Client: The target is Profilin-5, from the actin-binding profilin family. Where does my nanobody sit on it?

Consultant: On an aromatic-rich surface formed by the terminal helices, a strand and nearby loops. All structures and outcomes here are computed predictions, not measurements.

Client: Here are the chains, numbered sequentially rather than by an antibody scheme.

Target: MSWQAYVDDHLLCDIEGQHLSAAAIVGHDGSVWAQSENFPELKPEEVAGMIKDFDEPGTLAPTGLFVGGTKYMVIQGEPGVVIRGKKGTGGITIKKTGMSLIIGIYDEPMTPGQCNMVVERLGDYLIEQGF

Starting nanobody: QVQLVESGGGLVQAGGSLRLSCAASGFTVSEDLMGWYRQAPGKQRELVAAISLSGSTDYADFVKGRFTISRGNAKNTVYLQMNSLSVEDTAVYYCATAEADRRTRSFVMYWGQGTQVTVSS

Predicted complex (target, then binder):
């Protein structure tokens, strides 16, 4: 049984010739269930900020979304369910499930839509199972 | 090979308590996301409680503080303590975990055989 296989096989998989630059699955408490080798180290305050925005949508927009110290501009997400961010030609998608946050980081040439698709489909599956 | 074996079900009067056990083999329960589910006749299977790798827990709204999920790592077992039972809790209770299948790139749930809980008025 390996949560690393979810990252390797379902997040870092090939999508139309592209793949995420980094990916992770973390608990709401910030514990890392699995991550790609190059995923930045999350700070406790960063995870808490994500959870706060999921609980109270819009709280990150004025200050930005920080992941591993990197700032992303918050863009249109899905309140309470998905936070999306941009940095340069890349970005990030964070999907909340009942017990986890699924995080995908992309850079060009991968599109925001491709990142959303791979992150959210795993998240939707876990939500359907109640996780 | 992953196996999950539930036990501890039975007949209990309303207001009573039961403790369900899920003995796991082929993996380590503290390294996985574990869940208890239930299915009443004619209804869809629904999550009751889950426990994460870190020990964080989550409960369905209908639990309302009556049930507690826990794990015994030395016995590789997950428990569901069920208190203040009502007739609406009558169901087959299943222990479950999830695994990625590298060969098919699919997501697979493993289920136990279930244990019947019957609450009489």
């Amino acid at each position: 049984m390996s949560w690393q296989a979810y990252v390797d096989d379902h997040l870092l998989c090939d999508i139309e010739g592209q793949h995420l630059s980094a990916a992770a699955i973390v608990g709401h408490d910030g514990s890392v269930w699995a991550q790609s080798e190059n995923f930045p180290e999350l700070k406790p305050e960063e995870v808490a900020g994500m959870i706060k925005d999921f609980d109270e949508p819009g709280t990150l927009a004025p200050t930005g979304l920080f992941v591993g110290g990197t700032k992303y501009m918050v863009i249109q997400g899905e309140p309470g369910v998905v936070i999306r961010g941009k940095k340069g030609t890349g970005g990030i998608t964070i999907k909340k499930t009942g017990m986890s946050l699924i995080i995908g980081i992309y850079d060009e040439p991968m599109t925001p839509g491709q990142c959303n698709m791979v992150v959210e489909r795993l998240g939707d599956y876990l939500i359907e199972q109640g996780f | 090979q992953v196996q999950l074996v539930e036990s501890g079900g039975g007949l209990v009067q309303a207001g009573g308590s039961l403790r369900l056990s899920c003995a796991a083999s082929g993996f380590t329960v503290s390294e996985d996301l574990m869940g208890w589910y239930r299915q009443a006749p004619g209804k869809q299977r629904e999550l009751v409680a889950a426990i994460s790798l870190s020990g964080s827990t989550d409960y369905a709204d209908f639990v309302k503080g009556r049930f507690t999920i826990s794990r015994g790592n030395a016995k590789n077992t997950v428990y569901l303590q069920m208190n203040s039972l009502s007739v609406e809790d009558t169901a087959v209770y299943y222990c479950a975990t999830a695994e990625a299948d590298r060969r098919t790139r699919s997501f697979v749930m493993y289920w136990g055989q279930g244990t019947q809980v019957t609450v009489s008025s």

What about Phe27→Tyr/Asp32→Tyr? Both original CDR1 residues rest against target Met1.

Consultant: That variant is a poorer predicted binder than the start, our template. It has no reliable placement, so contacts cannot explain why.

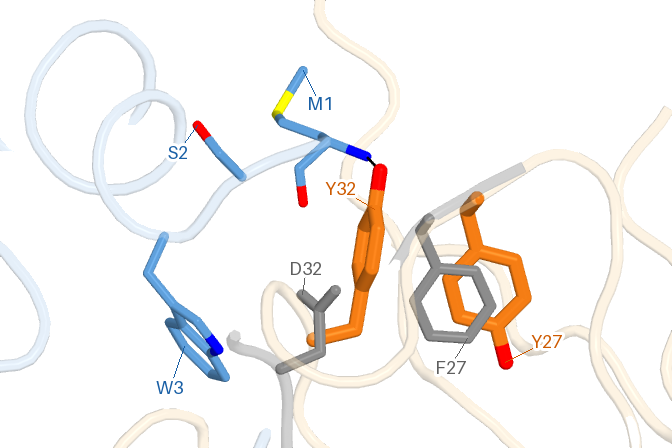
Phe27→Tyr/Asp32→Tyr near target Met1 and Trp3, with old side chains gray, new ones orange and target residues blue. Each close-up shows one of several predicted models, with close polar atoms joined by dashes; the text counts only contacts that most of the models share.

Client: And Ser54→Met/Arg102→Tyr? The CDR2 serine hydrogen-bonds to target Asp29, and the CDR3 arginine forms a salt bridge with target Asp9.

Consultant: It ranks lower, with uncertain geometry. Removing polar partners from two carboxylates may be costly, though neither mutation is isolated.

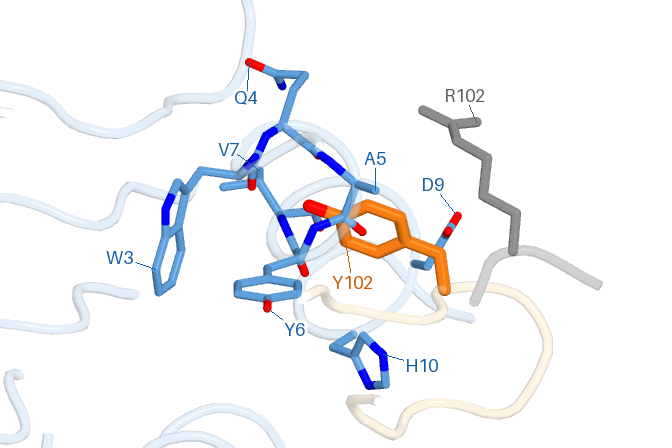
Arg102→Tyr overlaid on the template's pose, near target Tyr6 and Asp9.

Client: Ser106→Thr, in CDR3? The serine's backbone hydrogen-bonds to target His10.

Consultant: This is expected to reduce affinity. No dependable pose emerges, but threonine's branching could restrict the loop's shape.

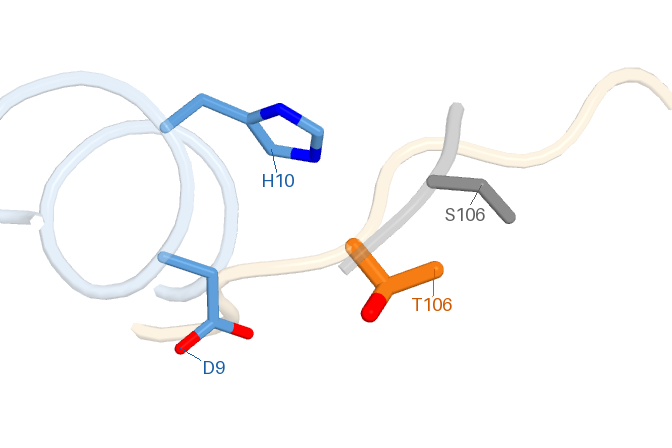
Ser106→Thr overlaid on the template's pose, beside target Asp9 and His10.

Client: In CDR2, Asp58 lies against target Met99. What does Asp58→Lys do?

Consultant: It gives a far better predicted binder and becomes the template. Lysine keeps that contact and adds a hydrogen bond to the backbone of target Gly130. Its long chain probably lines the methionine while bringing an amine within reach of the carbonyl.

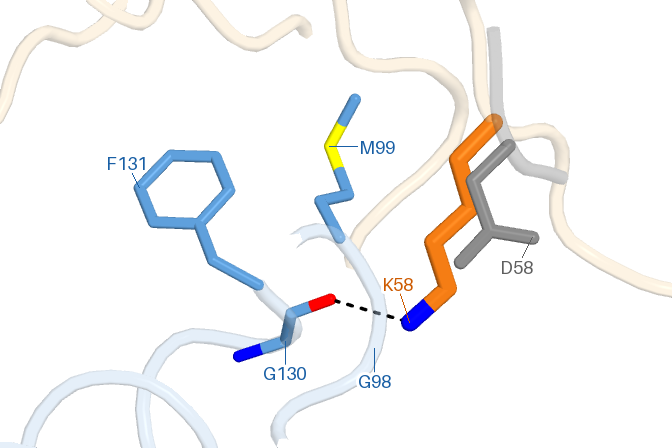
Asp58→Lys beside target Met99 and Gly130.

Client: Glu99→Gly/Ala100→Gln, in CDR3? The glutamate touches target Met1 and bonds through its backbone to target Tyr6; the alanine meets target Ala5 and Tyr6.

Consultant: The modelled interaction gets much stronger, so both mutations enter the template. Gly99 retains the backbone bond, and Gln100 hydrogen-bonds to target Asp9 and His10. The salt bridge to Asp9 passes from nanobody Arg102 to Arg105, and nanobody Met109 gains a backbone bond to target Tyr125. Glycine may let the loop settle while glutamine supplies polar partners, but their contributions are not separated.

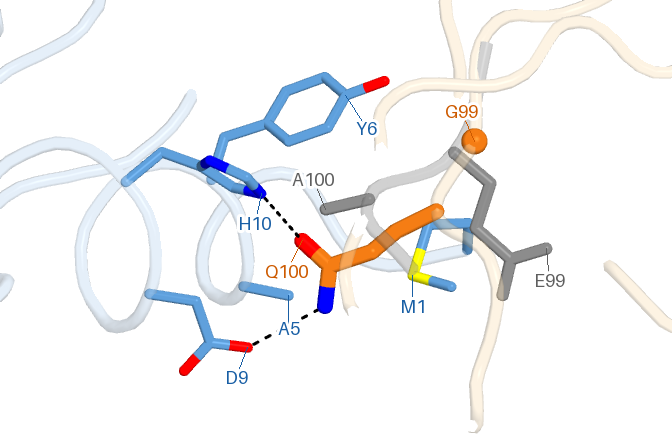
Glu99→Gly/Ala100→Gln near target Tyr6, Asp9 and His10.

Client: Phe107→Leu? That CDR3 ring sits among target Tyr6, His10, Leu122 and Tyr125.

Consultant: It ranks about the same, and the template stays. Leucine reaches all four, although nanobody Met109 loses its backbone bond. An aromatic ring seems dispensable here.

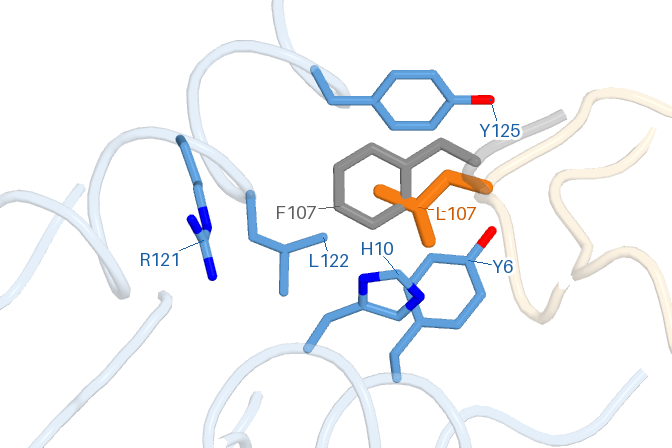
Phe107→Leu among target Tyr6, His10, Leu122 and Tyr125.

Client: Ser52→Met/Gly99→Val/Gln100→Phe? The CDR2 serine touches target Trp33; the other two bond to target Tyr6, Asp9 and His10.

Consultant: This is a far poorer predicted binder, with no trustworthy pose. Phenylalanine cannot reproduce glutamine's side-chain hydrogen bonds, and added bulk may crowd all three positions.

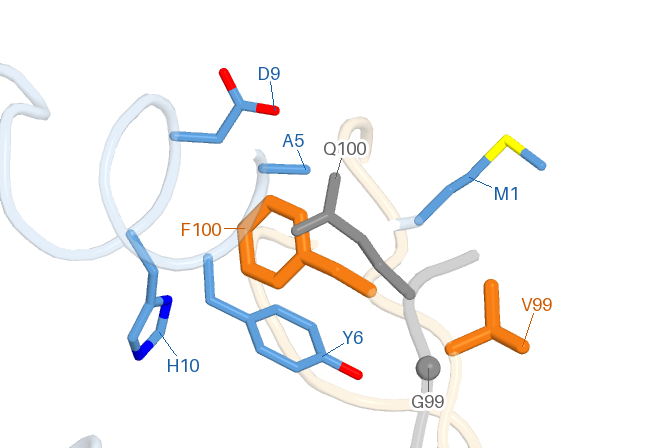
Gly99→Val/Gln100→Phe near target Tyr6, Asp9 and His10.

Client: Leu33→Ile/Ile51→Arg/Ser52→Gly? The CDR1 leucine nestles among target Trp3, Trp33, Met99 and Phe131. In CDR2, the isoleucine grazes that Met99 and the serine meets that Trp33.

Consultant: It ranks much lower. Ile33 loses the methionine, Gly52 leaves the tryptophan, and Arg51 remains marginal. Nanobody Ser56 also loses its bond to target Asp29. Looser packing over this hydrophobic patch is a plausible cause.

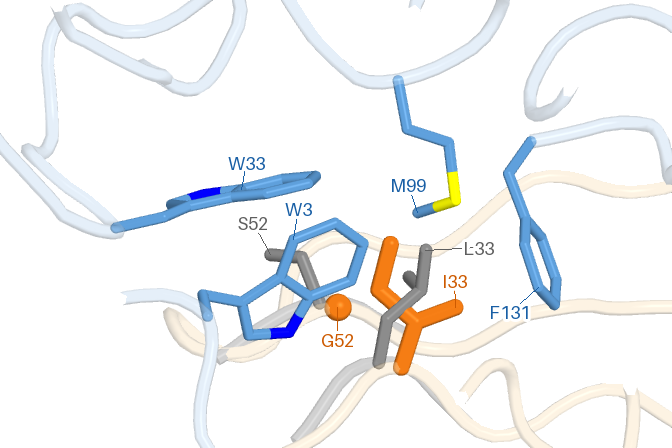
Leu33→Ile/Ser52→Gly beside target Trp3, Trp33, Met99 and Phe131.

Client: What about Gly99→Lys alone, where the backbone bonds to target Tyr6?

Consultant: Expected affinity drops sharply. The placement is unresolved, but this position probably needs glycine's small size or flexibility.

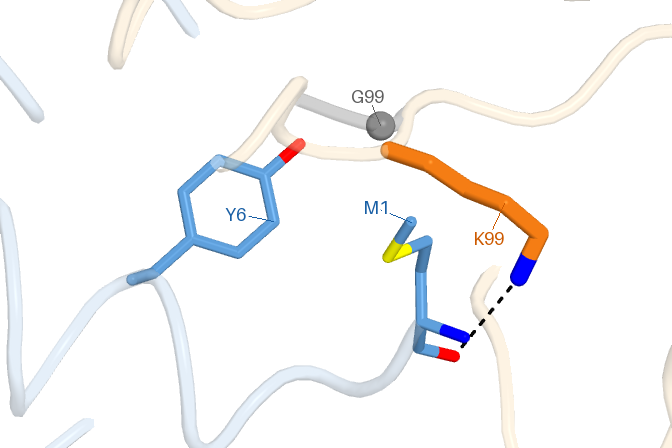
Gly99→Lys near target Met1 and Tyr6.

Client: Asp32→Asn/Ala98→Leu/Phe107→Leu? The aspartate touches target Met1, the CDR3 alanine meets target Phe131, and the phenylalanine spans the helices.

Consultant: Predicted binding is essentially unchanged, so the template stands. Leu98 reaches target Trp3, Tyr6 and Tyr125, while Asn32 makes only glancing contact and Leu107 loses target Leu122. Backbone bonds from nanobody Val108 and Met109 to that Tyr125 disappear, perhaps offsetting the added packing.

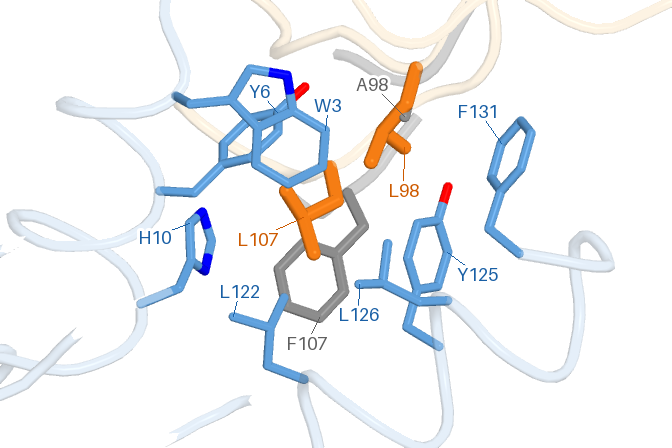
Ala98→Leu/Phe107→Leu near target Trp3, Tyr6 and Tyr125.

Client: And just Ala98→Leu/Phe107→Leu, from the same contacts?

Consultant: It also ranks level and is not kept. Leu98 now meets target Trp3, Tyr125, Leu126 and Phe131, and Leu107 holds all four partners, but nanobody Met109's backbone bond goes. More hydrophobic contact need not improve the prediction.

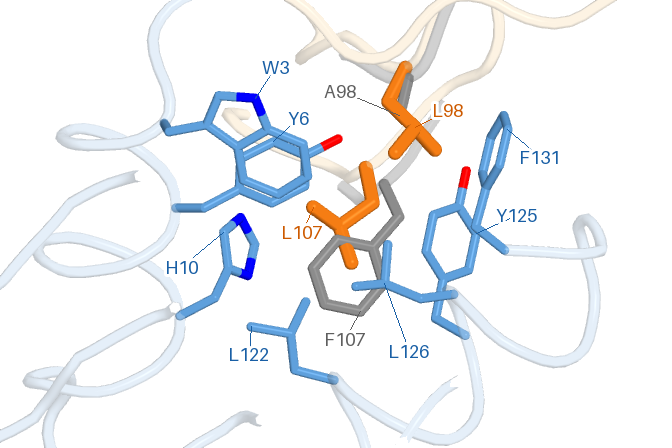
Ala98→Leu/Phe107→Leu near target Tyr125, Leu126 and Phe131.

Client: Gly35→Phe/Thr57→Leu? The CDR1 glycine skims target Phe131, and the CDR2 threonine skims target Met99.

Consultant: The modelled interaction gets far weaker, and no convincing arrangement emerges. Position 35 may lack room for a ring, though either mutation could be responsible.

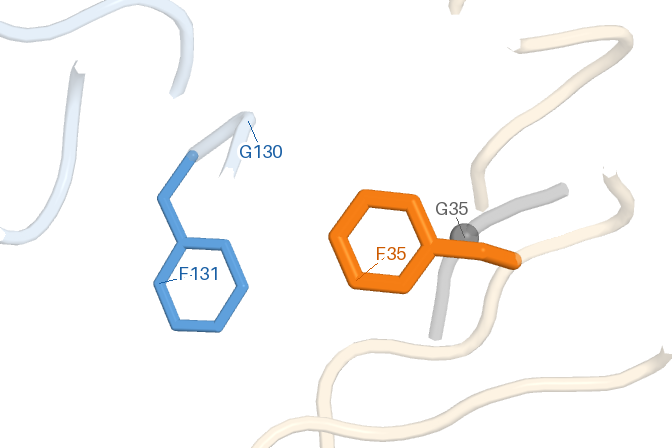
Gly35→Phe beside target Gly130 and Phe131.

Client: Asp32→Asn/Ser106→Ala/Phe107→Leu? The aspartate touches target Met1, the serine now has no consistent partner, and the phenylalanine spans the helices.

Consultant: Together they are expected to enhance affinity, and this becomes the template. Asn32 brushes target Met1 and Trp3, Ala106 brushes target His10, and Leu107 keeps all four partners. Nanobody Ser56 and Met109 lose hydrogen bonds, so contacts do not explain the gain. Alanine may suit the loop, since the other two mutations appear in neutral variants, but it is never tested alone.

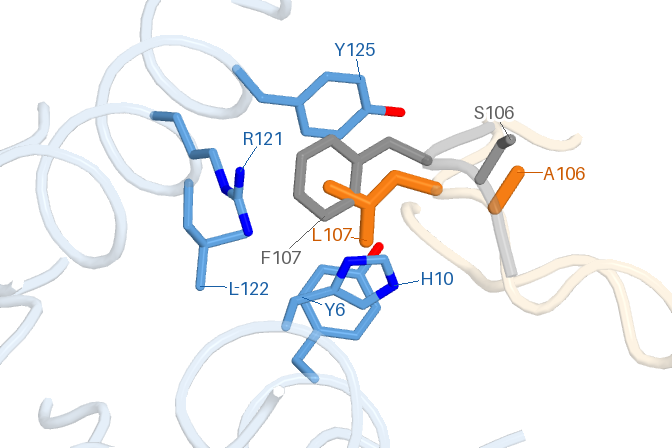
Ser106→Ala/Phe107→Leu near target Tyr6, His10 and Tyr125.

Client: Leu53→Pro? This CDR2 leucine leans on target Trp3 and Trp33.

Consultant: It is a poorer predicted binder. Proline keeps only Trp33, probably being too short to span both rings. Nanobody Ser56 regains its bond to target Asp29, apparently without compensating.

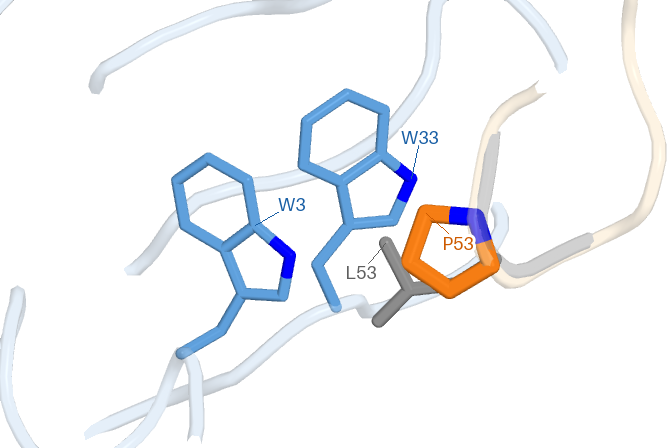
Leu53→Pro beside target Trp3 and Trp33.

Client: Asn32→Val/Lys58→Tyr? The asparagine grazes target Met1 and Trp3; the lysine engages target Met99 and Gly130.

Consultant: That variant ranks far lower. Val32 stays peripheral, while Tyr58 keeps the methionine contact but lacks the backbone bond. Nanobody Ala50 also leaves target Phe131. Losing lysine's amine is a likely contributor, though not isolated here.

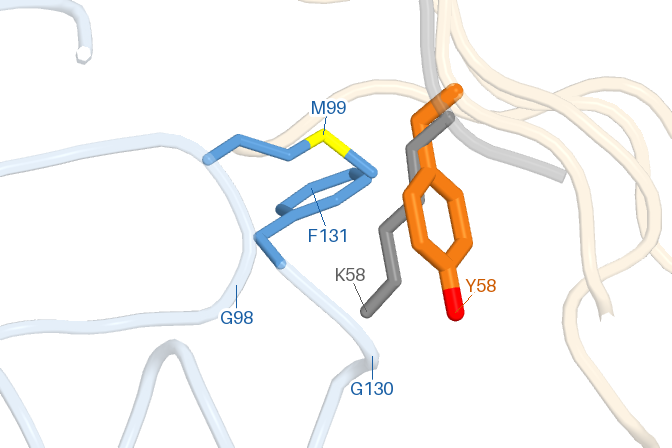
Lys58→Tyr near target Met99, Gly130 and Phe131.

Client: Phe27→Val/Gly99→Phe/Leu107→Ile? The originals respectively touch target Met1, bond to target Tyr6 and span the helices.

Consultant: These are expected to reduce affinity greatly. Val27 disengages, Phe99 keeps its backbone bond and meets target Met1, and Ile107 loses target Leu122 while gaining a backbone bond to target Tyr125. The result fits a preference for glycine at 99, but all three could contribute.

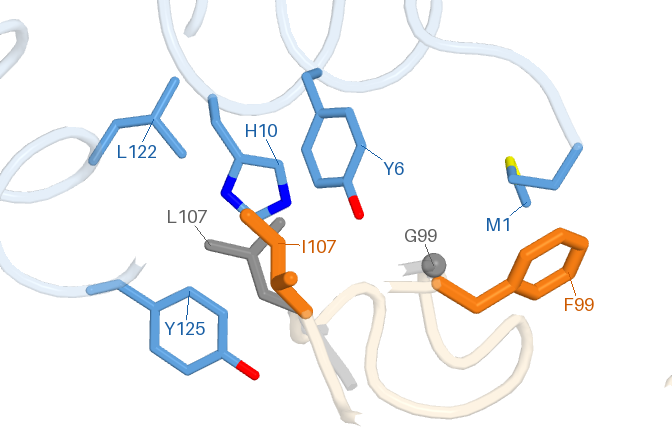
Gly99→Phe/Leu107→Ile near target Met1, Tyr6, Leu122 and Tyr125.

Client: Ala106→Pro, where alanine just reaches target His10?

Consultant: The modelled interaction weakens. Proline keeps that light touch and nanobody Ala98 gains contact with target Phe131, so contacts offer no explanation. Like threonine, proline may constrain the loop unfavorably.

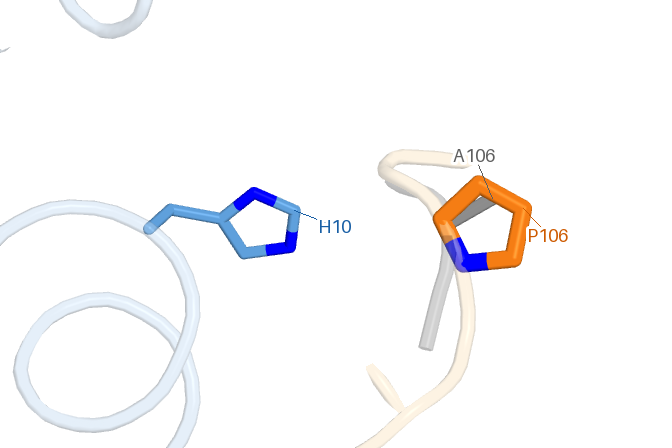
Ala106→Pro beside target His10.

Client: Phe27→Met/Lys58→Trp/Met109→Gln? The phenylalanine meets target Met1, the lysine target Met99 and Gly130, and the CDR3 methionine target Gln129 and Phe131.

Consultant: It is a much poorer predicted binder. Met27 has no stable partner, Trp58 lacks the bond to target Gly130, and Gln109 hydrogen-bonds to target Gln129 but leaves Phe131. The new bond presumably cannot offset those losses.

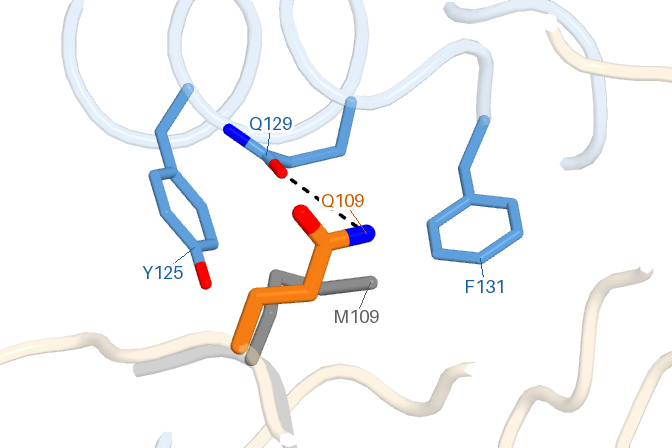
Met109→Gln near target Tyr125, Gln129 and Phe131.

Client: Which design is best overall?

Consultant: The template carrying Asp32→Asn/Asp58→Lys/Glu99→Gly/Ala100→Gln/Ser106→Ala/Phe107→Leu. It ranks far above the start, with a confidently predicted interface.

Its sequence: QVQLVESGGGLVQAGGSLRLSCAASGFTVSENLMGWYRQAPGKQRELVAAISLSGSTKYADFVKGRFTISRGNAKNTVYLQMNSLSVEDTAVYYCATAGQDRRTRALVMYWGQGTQVTVSS

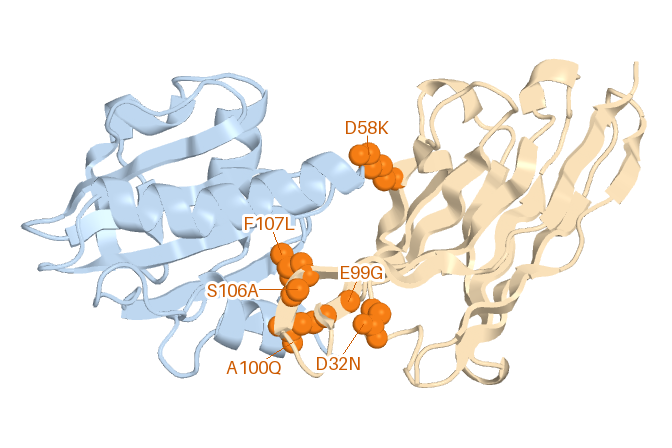
The final complex, with the target pale blue, the nanobody pale orange and side chains differing from the start as orange spheres.

Client: So what does this target want from a binder?

Consultant: The predictions favor a hydrophobic center edged by hydrogen bonds. Nanobody Leu33 and Leu53 cover the target's tryptophans, Met109 meets target Phe131, and either leucine or phenylalanine at 107 spans the helices. Around these, Lys58 reaches the backbone of target Gly130, Gln100 pairs with target Asp9 and His10, and Ser54 bonds to target Asp29 and Ser31. In CDR3, they favor glycine at 99 and, tentatively, alanine at 106.

They disfavor large side chains at nanobody position 99, proline at 53 or 106, and threonine at 106. Judging only from combined mutations, they also argue against aromatics at 35, 58 or 100 and against replacing Phe27.